# Nanobody variants against MraZ

A tyrosine on a helix of MraZ, a transcriptional regulator from Actinomycetota, sat where the framework and CDR3 loop of a designed nanobody both met the target. All structures and binding outcomes described here were predicted by computer, and none was measured.

Target sequence: MVIAGGRWCPLPSRVETGYQDGDHVFVGVHERQLDPKGRLALPAAFRPRLEPRCYLAFGQDMCVDVLSAEAFEAEAAEVLAKVRRGEMDRNQMRALASNMVEVSIDAQGRINIEEQLRAYAGLSLNSKVVVSGAFDRVEIWEPLRFGRINTKGTVQIAGADA

Starting nanobody: QVQLQESGGGLVQAGGSLRLSCAASGSTFSRNTYGWYRQAPGKEREFVAAISSDGSTYYRDSVKGRFTISRDNAKNTVYLQMNSLKPEDTAVYYCAALVKGGRFAAVYWGQGTQVTVSS

The predicted pose of the binder on its target:
Amino acid sequence: MVIAGGRWCPLPSRVETGYQDGDHVFVGVHERQLDPKGRLALPAAFRPRLEPRCYLAFGQDMCVDVLSAEAFEAEAAEVLAKVRRGEMDRNQMRALASNMVEVSIDAQGRINIEEQLRAYAGLSLNSKVVVSGAFDRVEIWEPLRFGRINTKGTVQIAGADA
Amino acid sequence: QVQLQESGGGLVQAGGSLRLSCAASGSTFSRNTYGWYRQAPGKEREFVAAISSDGSTYYRDSVKGRFTISRDNAKNTVYLQMNSLKPEDTAVYYCAALVKGGRFAAVYWGQGTQVTVSS
């Protein structure tokens, strides 16, 4: 079975945490081309939840995160809650907020990935990238980094010492 | 909150070597990812190398085998050993820290150090 912009079966009954209706999450792995101007066509399966605009952020493992407006608001609320609880200081909050970029999705379903995000994630103009669903967000990866991270995660799930 | 100070830049002939250092202060060094980026005049800033908290390393293809990134957690310092330097490596080199804030990260930049490779 090929998993590309497709739907998933419901999560195993072991864990209900984080489960949402299948049409509310992002799943599947797609290859795309970054164009000479830094634009990327989003997979058609991802566009309805992201249109007309979405948010780009620096991903934890040197990828680009793509969040819907809804997901962005949820993450922002959690950052604010951490500040109120003393778990994050306000300077960290300001740095996170200043590092997020709102982008419009054009009529061809493309988003522009600005230079600093491209540099951070190692995305070259005119090169292939991986666009992967990560349930509550979309991630854009340099292909070799994606392969390394994907291999590491598989080992951790299998319970091997790694 | 994180302050980064680069050093070790300078003028070197093609084929030569330099070692850049990045001293970090103001947060927990061992939990952050660090990277080196460079910017030549009139060009976009580009990724050079990165080292994650677990020691995994990443390199731009054009520097693989010539550059080595490393970290010394005891000294709160990140290094970039640059060998077999070429004129196209001429740029201002910036250290960057990726500091996690939940599911997001903030990137902090140093002031940069000039590397000039003469032909």
């Amino acid at each position: 079975m090929v998993i590309a912009g497709g739907r998933w079966c419901p999560l195993p009954s072991r864990v209900e945490t984080g489960y949402q209706d299948g049409d509310h999450v992002f799943v599947g792995v797609h290859e795309r081309q970054l164009d000479p101007k830094g634009r990327l066509a989003l997979p058609a399966a991802f566009r309805p939840r992201l249109e007309p605009r979405c948010y780009l952020a620096f991903g934890q493992d040197m990828c680009v995160d793509v969040l819907s407006a809804e997901a962005f608001e949820a993450e922002a609320a959690e950052v604010l809650a951490k500040v109120r609880r003393g778990e994050m200081d306000r300077n960290q909050m300001r740095a996170l907020a200043s590092n997020m970029v709102e982008v419009s999705i054009d009529a061809q379903g493309r988003i522009n990935i600005e230079e600093q995000l491209r540099a951070y994630a190692g995305l070259s103009l005119n090169s292939k990238v991986v666009v992967s669903g990560a349930f509550d967000r979309v991630e854009i990866w340099e292909p070799l980094r994606f392969g390394r991270i994907n291999t590491k995660g598989t080992v951790q799930i299998a319970g091997a010492d790694a | 909150q994180v302050q980064l100070q680069e050093s070790g830049g300078g003028l070197v002939q093609a084929g030569g070597s330099l070692r850049l250092s990045c001293a970090a202060s103001g947060s927990t060094f061992s939990r952050n990812t660090y990277g080196w980026y460079r910017q030549a005049p009139g060009k976009e800033r580009e990724f050079v190398a990165a080292i994650s908290s677990d020691g995994s390393t990443y390199y731009r293809d054009s520097v693989k085998g010539r550059f080595t990134i490393s970290r010394d957690n005891a000294k709160n310092t990140v290094y970039l050993q640059m060998n077999s330097l070429k004129p196209e490596d001429t740029a201002v080199y910036y250290c960057a820290a990726l500091v996690k804030g939940g599911r997001f990260a903030a990137v902090y930049w140093g002031q940069g150090t000039q590397v000039t490779v003469s032909s």

Numbering runs sequentially along each chain and follows no antibody scheme. The tyrosine, MraZ Y120, touched nanobody Y37 in the framework and L98 and V107 in CDR3. Other CDR3 residues reached target Q60, L67, E75 and A95, while CDR2 lay against target M62, R148 and K152. Each variant added one mutation to the best design so far and was compared with it.

## 1. D54Y

Computed binding went down with D54Y in CDR2. The aspartate had formed a salt bridge with target K152, which a neutral tyrosine cannot do. That loss may have mattered, but the variant could not be placed reliably on MraZ, so its contacts were unknown.

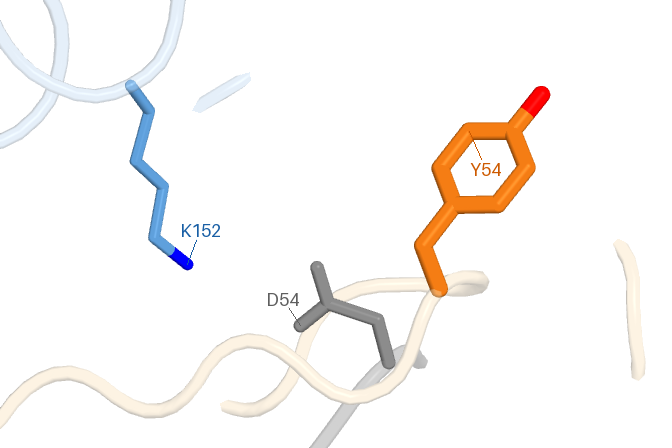
D54Y beside MraZ K152, with the old side chain in gray, the new one in orange and target residues in blue. Dashes in these pictures mark polar contacts in a single prediction; the discussion ignores those that don't recur across predictions.

## 2. A106V

A106V in CDR3 raised computed binding and was carried forward. Alanine had touched only A95 on a target helix, whereas valine also reached neighbouring L96. Its extra methyl groups probably covered more of this nonpolar surface.

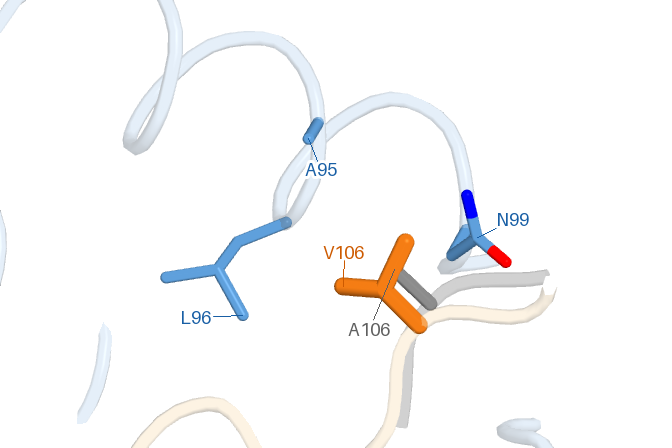
A106V with MraZ A95, L96 and N99.

## 3. V107T

With V107T in CDR3, computed binding fell. Valine had rested against target F58 and Y120, with its backbone hydrogen-bonded to N99. Threonine kept only the F58 contact. The two side chains are similar in shape, which suggests that a hydroxyl suited this aromatic patch less well than a methyl.

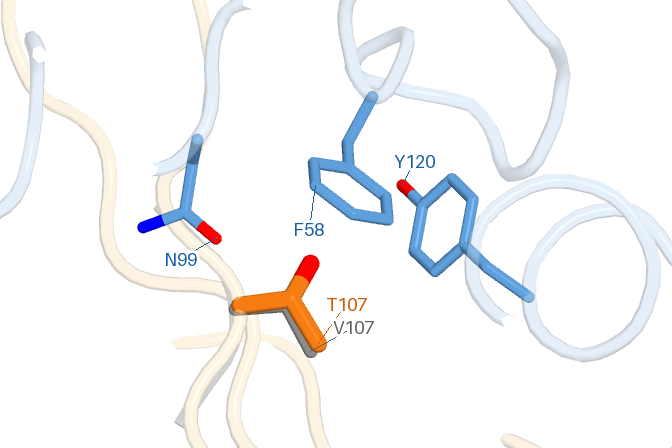
V107T with MraZ F58, N99 and Y120.

## 4. Y108W

Y108W, at the end of CDR3, left computed binding about the same. Tyrosine had only grazed target A95. Tryptophan made fuller contact, and nanobody R103 gained a backbone hydrogen bond to target Q60. These additions brought no evident benefit, and tyrosine stayed.

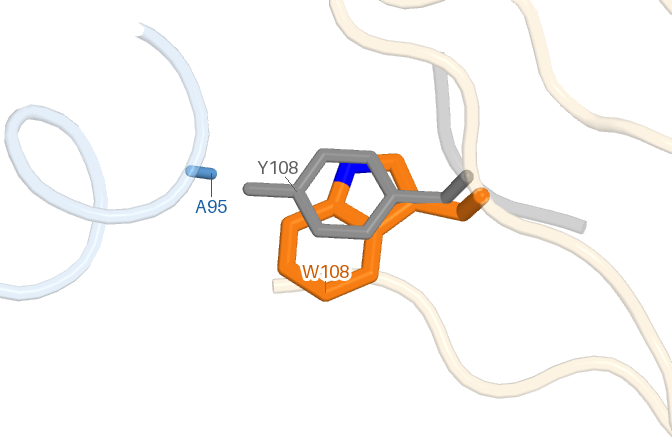
Y108W beside MraZ A95.

## 5. F104G

The CDR3 mutation F104G lowered computed binding. The phenyl ring had lain against target L67, E75 and M100, while glycine offered only a backbone hydrogen bond to Q60. Nanobody R45 also lost contact with target A119. In this design, the new bond apparently could not make up for the lost packing.

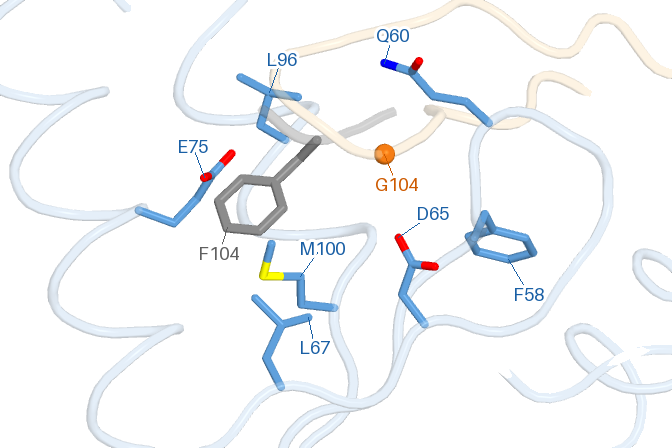
F104G among MraZ residues including Q60, L67, E75 and M100.

## 6. V106L

Computed binding hardly moved with V106L, so valine was retained. Leucine touched the same target residues, A95 and L96, and the backbone hydrogen bond from nanobody V107 to target N99 disappeared. Valine seemed already large enough to cover this part of the helix.

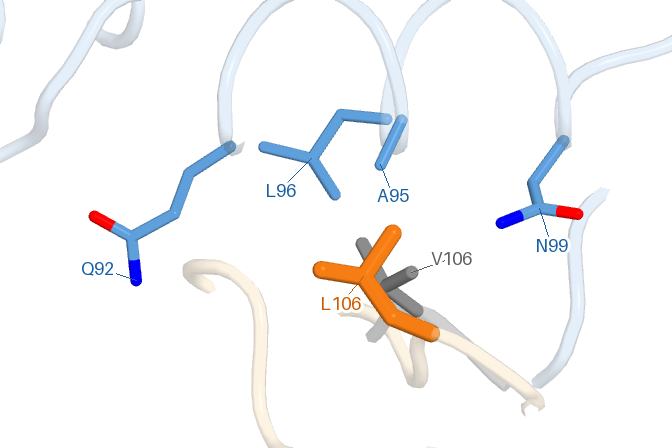
V106L with MraZ Q92, A95, L96 and N99.

## 7. R103G

R103G in CDR3 made little difference to computed binding and was not kept. Arginine's salt bridges to target E75 and D136 gave way to a backbone hydrogen bond to R137. The bridges may have been worth little overall, since pairing charges costs them their contact with water and the target's positive R137 lay nearby.

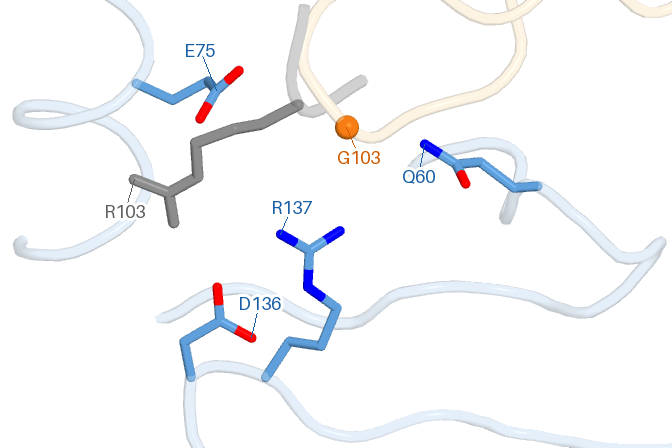
R103G with MraZ Q60, E75, D136 and R137.

## 8. V107Y

V107Y sent computed binding sharply down. No dependable arrangement of the complex emerged, leaving the fate of valine's contacts with target F58, N99 and Y120 unclear. A long ring with a polar tip may have fitted poorly where the compact, nonpolar valine had sat.

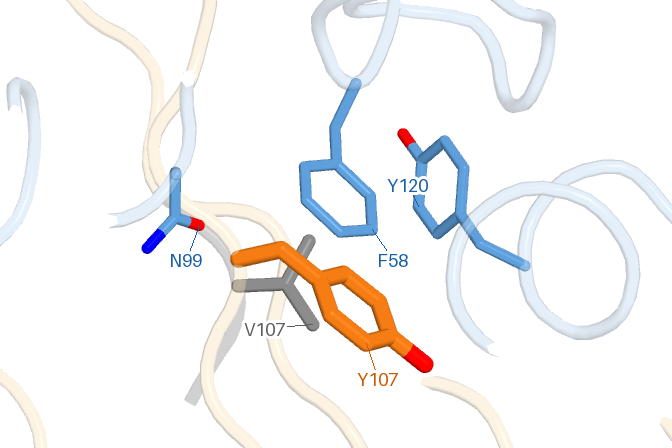
V107Y with MraZ F58, N99 and Y120.

## 9. F104K

Computed binding dropped steeply with F104K. Lysine formed a salt bridge with target E75 and touched L96, but gave up the ring's contacts with L67 and M100. Because glycine had cost less, the added penalty probably came from bringing a charge into a largely nonpolar site.

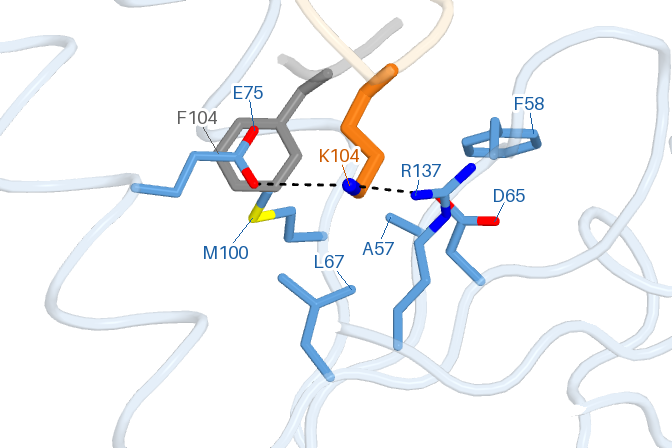
F104K among MraZ residues including L67, E75 and M100.

## 10. K100R

After K100R in CDR3, computed binding was essentially unchanged, and lysine stayed. Both long, positive side chains leaned on target Q60. Elsewhere, nanobody F47 took up contact with target M62 as nanobody Y58 lost it, and nanobody F104 reached target V79 and L96, with no clear net effect.

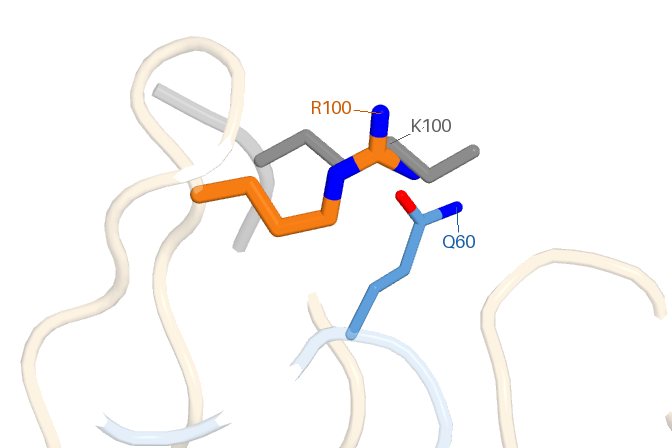
K100R beside MraZ Q60.

## 11. R103K

R103K held computed binding roughly level and was not adopted. Lysine kept the positive charge but lost the salt bridges to target E75 and D136, making a backbone hydrogen bond to Q60 instead. Like the glycine variant, it suggested that those bridges were dispensable.

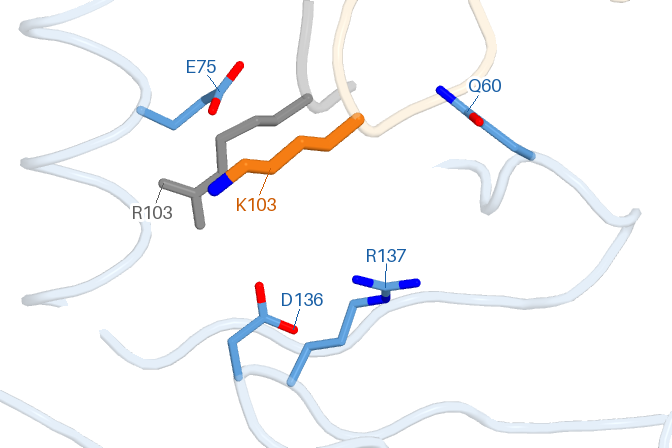
R103K with MraZ Q60, E75, D136 and R137.

## 12. V107W

Computed binding declined with V107W. Tryptophan still touched target F58 and Y120, but the backbone hydrogen bond to N99 was gone. Nanobody Y37 also lost its contacts with target A119 and Y120, including a hydrogen bond, as though the large ring had crowded it out. The contacts did not explain why tryptophan cost less than the smaller tyrosine.

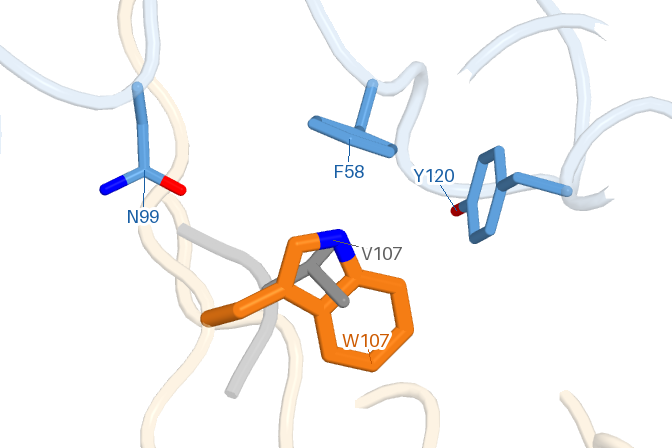
V107W with MraZ F58, N99 and Y120.

## 13. V107E

V107E produced a large fall in computed binding. The variant's position on MraZ was too uncertain for contacts to be assigned. A plausible cause was the cost of burying a carboxylate against target F58 and Y120, where valine had supplied plain hydrocarbon.

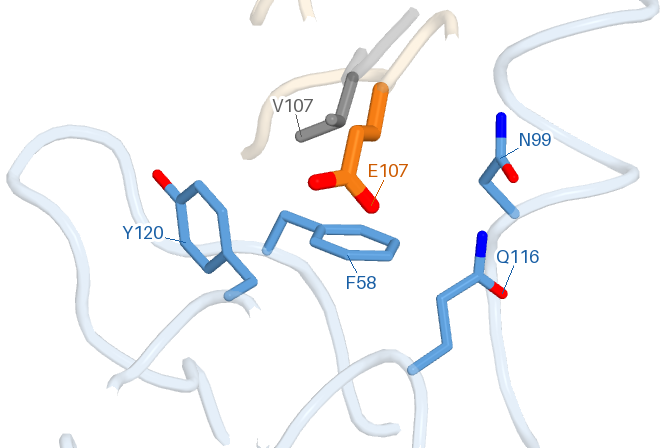
V107E with MraZ F58, N99, Q116 and Y120.

## 14. G101L

Computed binding went up with G101L in CDR3, which joined A106V in the best design so far. Glycine had scarcely reached target L96. Leucine settled against both Q92 and L96, and nanobody F104 gained contact with that same target leucine. The benefit probably came from covering more of the helix already touched by nanobody V106.

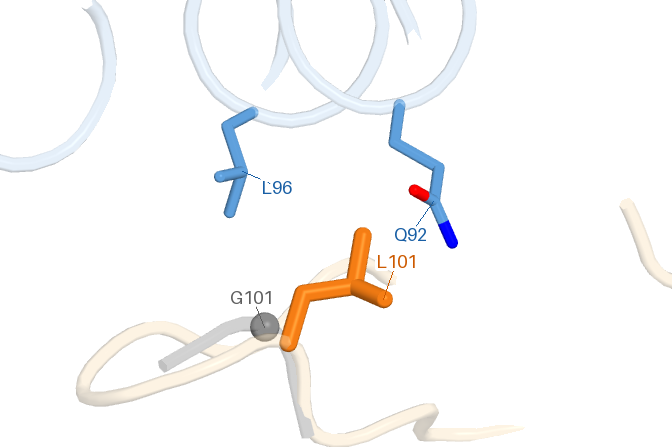
G101L with MraZ Q92 and L96.

## 15. F104G

F104G, now made in the design carrying L101, left computed binding about where it was and was not kept. The ring's contacts with target E75, V79, L96 and M100 were replaced by backbone hydrogen bonds to Q60 and E75. The same mutation had been costly in variant 5, so the packing supplied by nanobody L101 may have made the loop less reliant on the ring.

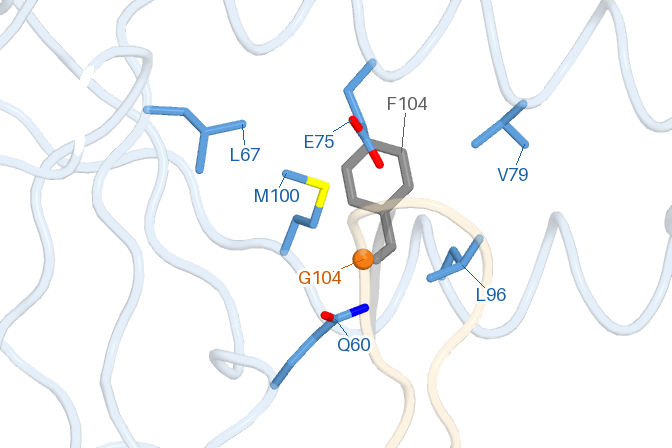
F104G with MraZ Q60, L67, E75, V79, L96 and M100.

## 16. V107S

V107S brought computed binding down. Serine kept the contact with target F58 and the backbone hydrogen bond to N99, and added a side-chain bond to N99, but no longer reached Y120. Nanobody W109 gained contact with target Q116. As with threonine, losing nonpolar contact with target Y120 was a likely cause, and the new interactions did not offset it.

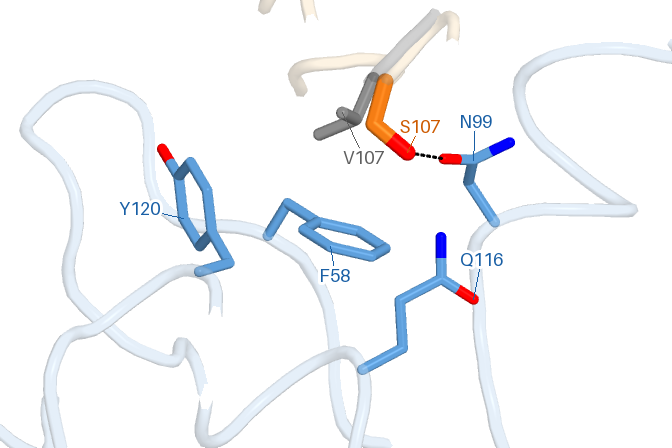
V107S with MraZ F58, N99, Q116 and Y120.

## 17. L98A

With L98A, near the start of CDR3, computed binding rose sharply, and the mutation was kept. Leucine had touched target Q60 and Y120, while alanine touched only Y120. Nanobody F104 gained a backbone hydrogen bond to target Q60, and nanobody Y37 lost its bond to the backbone of target Y120. The smaller side chain may have let the loop settle more comfortably, though the contacts alone did not account for so large a gain.

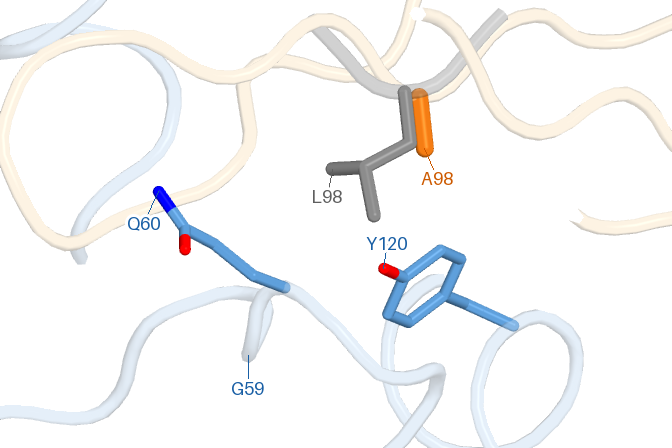
L98A with MraZ G59, Q60 and Y120.

## The resulting design

The best design overall carried L98A, G101L and A106V. Its computed binding was far above that of the starting nanobody, and its interface was predicted with confidence.

Final nanobody: QVQLQESGGGLVQAGGSLRLSCAASGSTFSRNTYGWYRQAPGKEREFVAAISSDGSTYYRDSVKGRFTISRDNAKNTVYLQMNSLKPEDTAVYYCAAAVKLGRFAVVYWGQGTQVTVSS

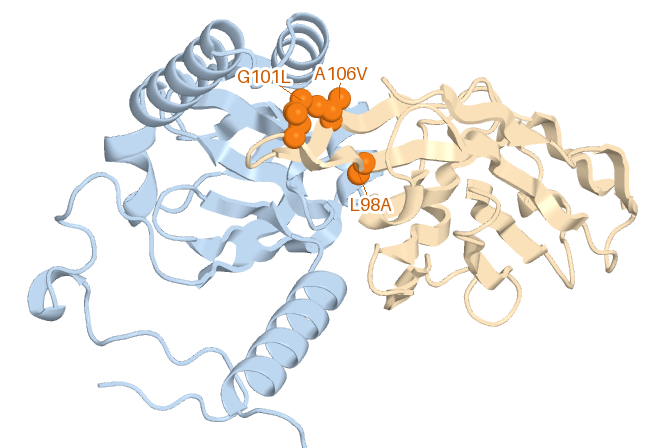
The whole final complex, with MraZ in pale blue, the nanobody in pale orange and the side chains that differ from the start as orange spheres.

## What MraZ wanted from a binder

The predictions favored a CDR3 with nonpolar side chains sized to each site. Nanobody V107, against target F58 and Y120, outperformed every replacement tried. Alanine was much preferred to leucine at nanobody position 98. Leucine at 101 and valine or leucine at 106 covered the target surface from M88 to N99. In the final complex, the loop's backbone also formed hydrogen bonds to target F58, Q60 and N99.

Nanobody F104 lay against target L67, L96 and M100, although glycine did about as well once nanobody L101 was present. In CDR2, aspartate was favored over tyrosine at position 54, opposite target K152. Framework Y37 and E44 met target Y120 and R118 respectively, but were never varied. Nanobody positions 100, 103 and 108 tolerated the mutations tried without benefiting from them.

The predictions argued against polar, charged or bulky aromatic residues at nanobody position 107 and against lysine at 104. At both positions, a new side-chain hydrogen bond or salt bridge was a poor trade for a good nonpolar fit.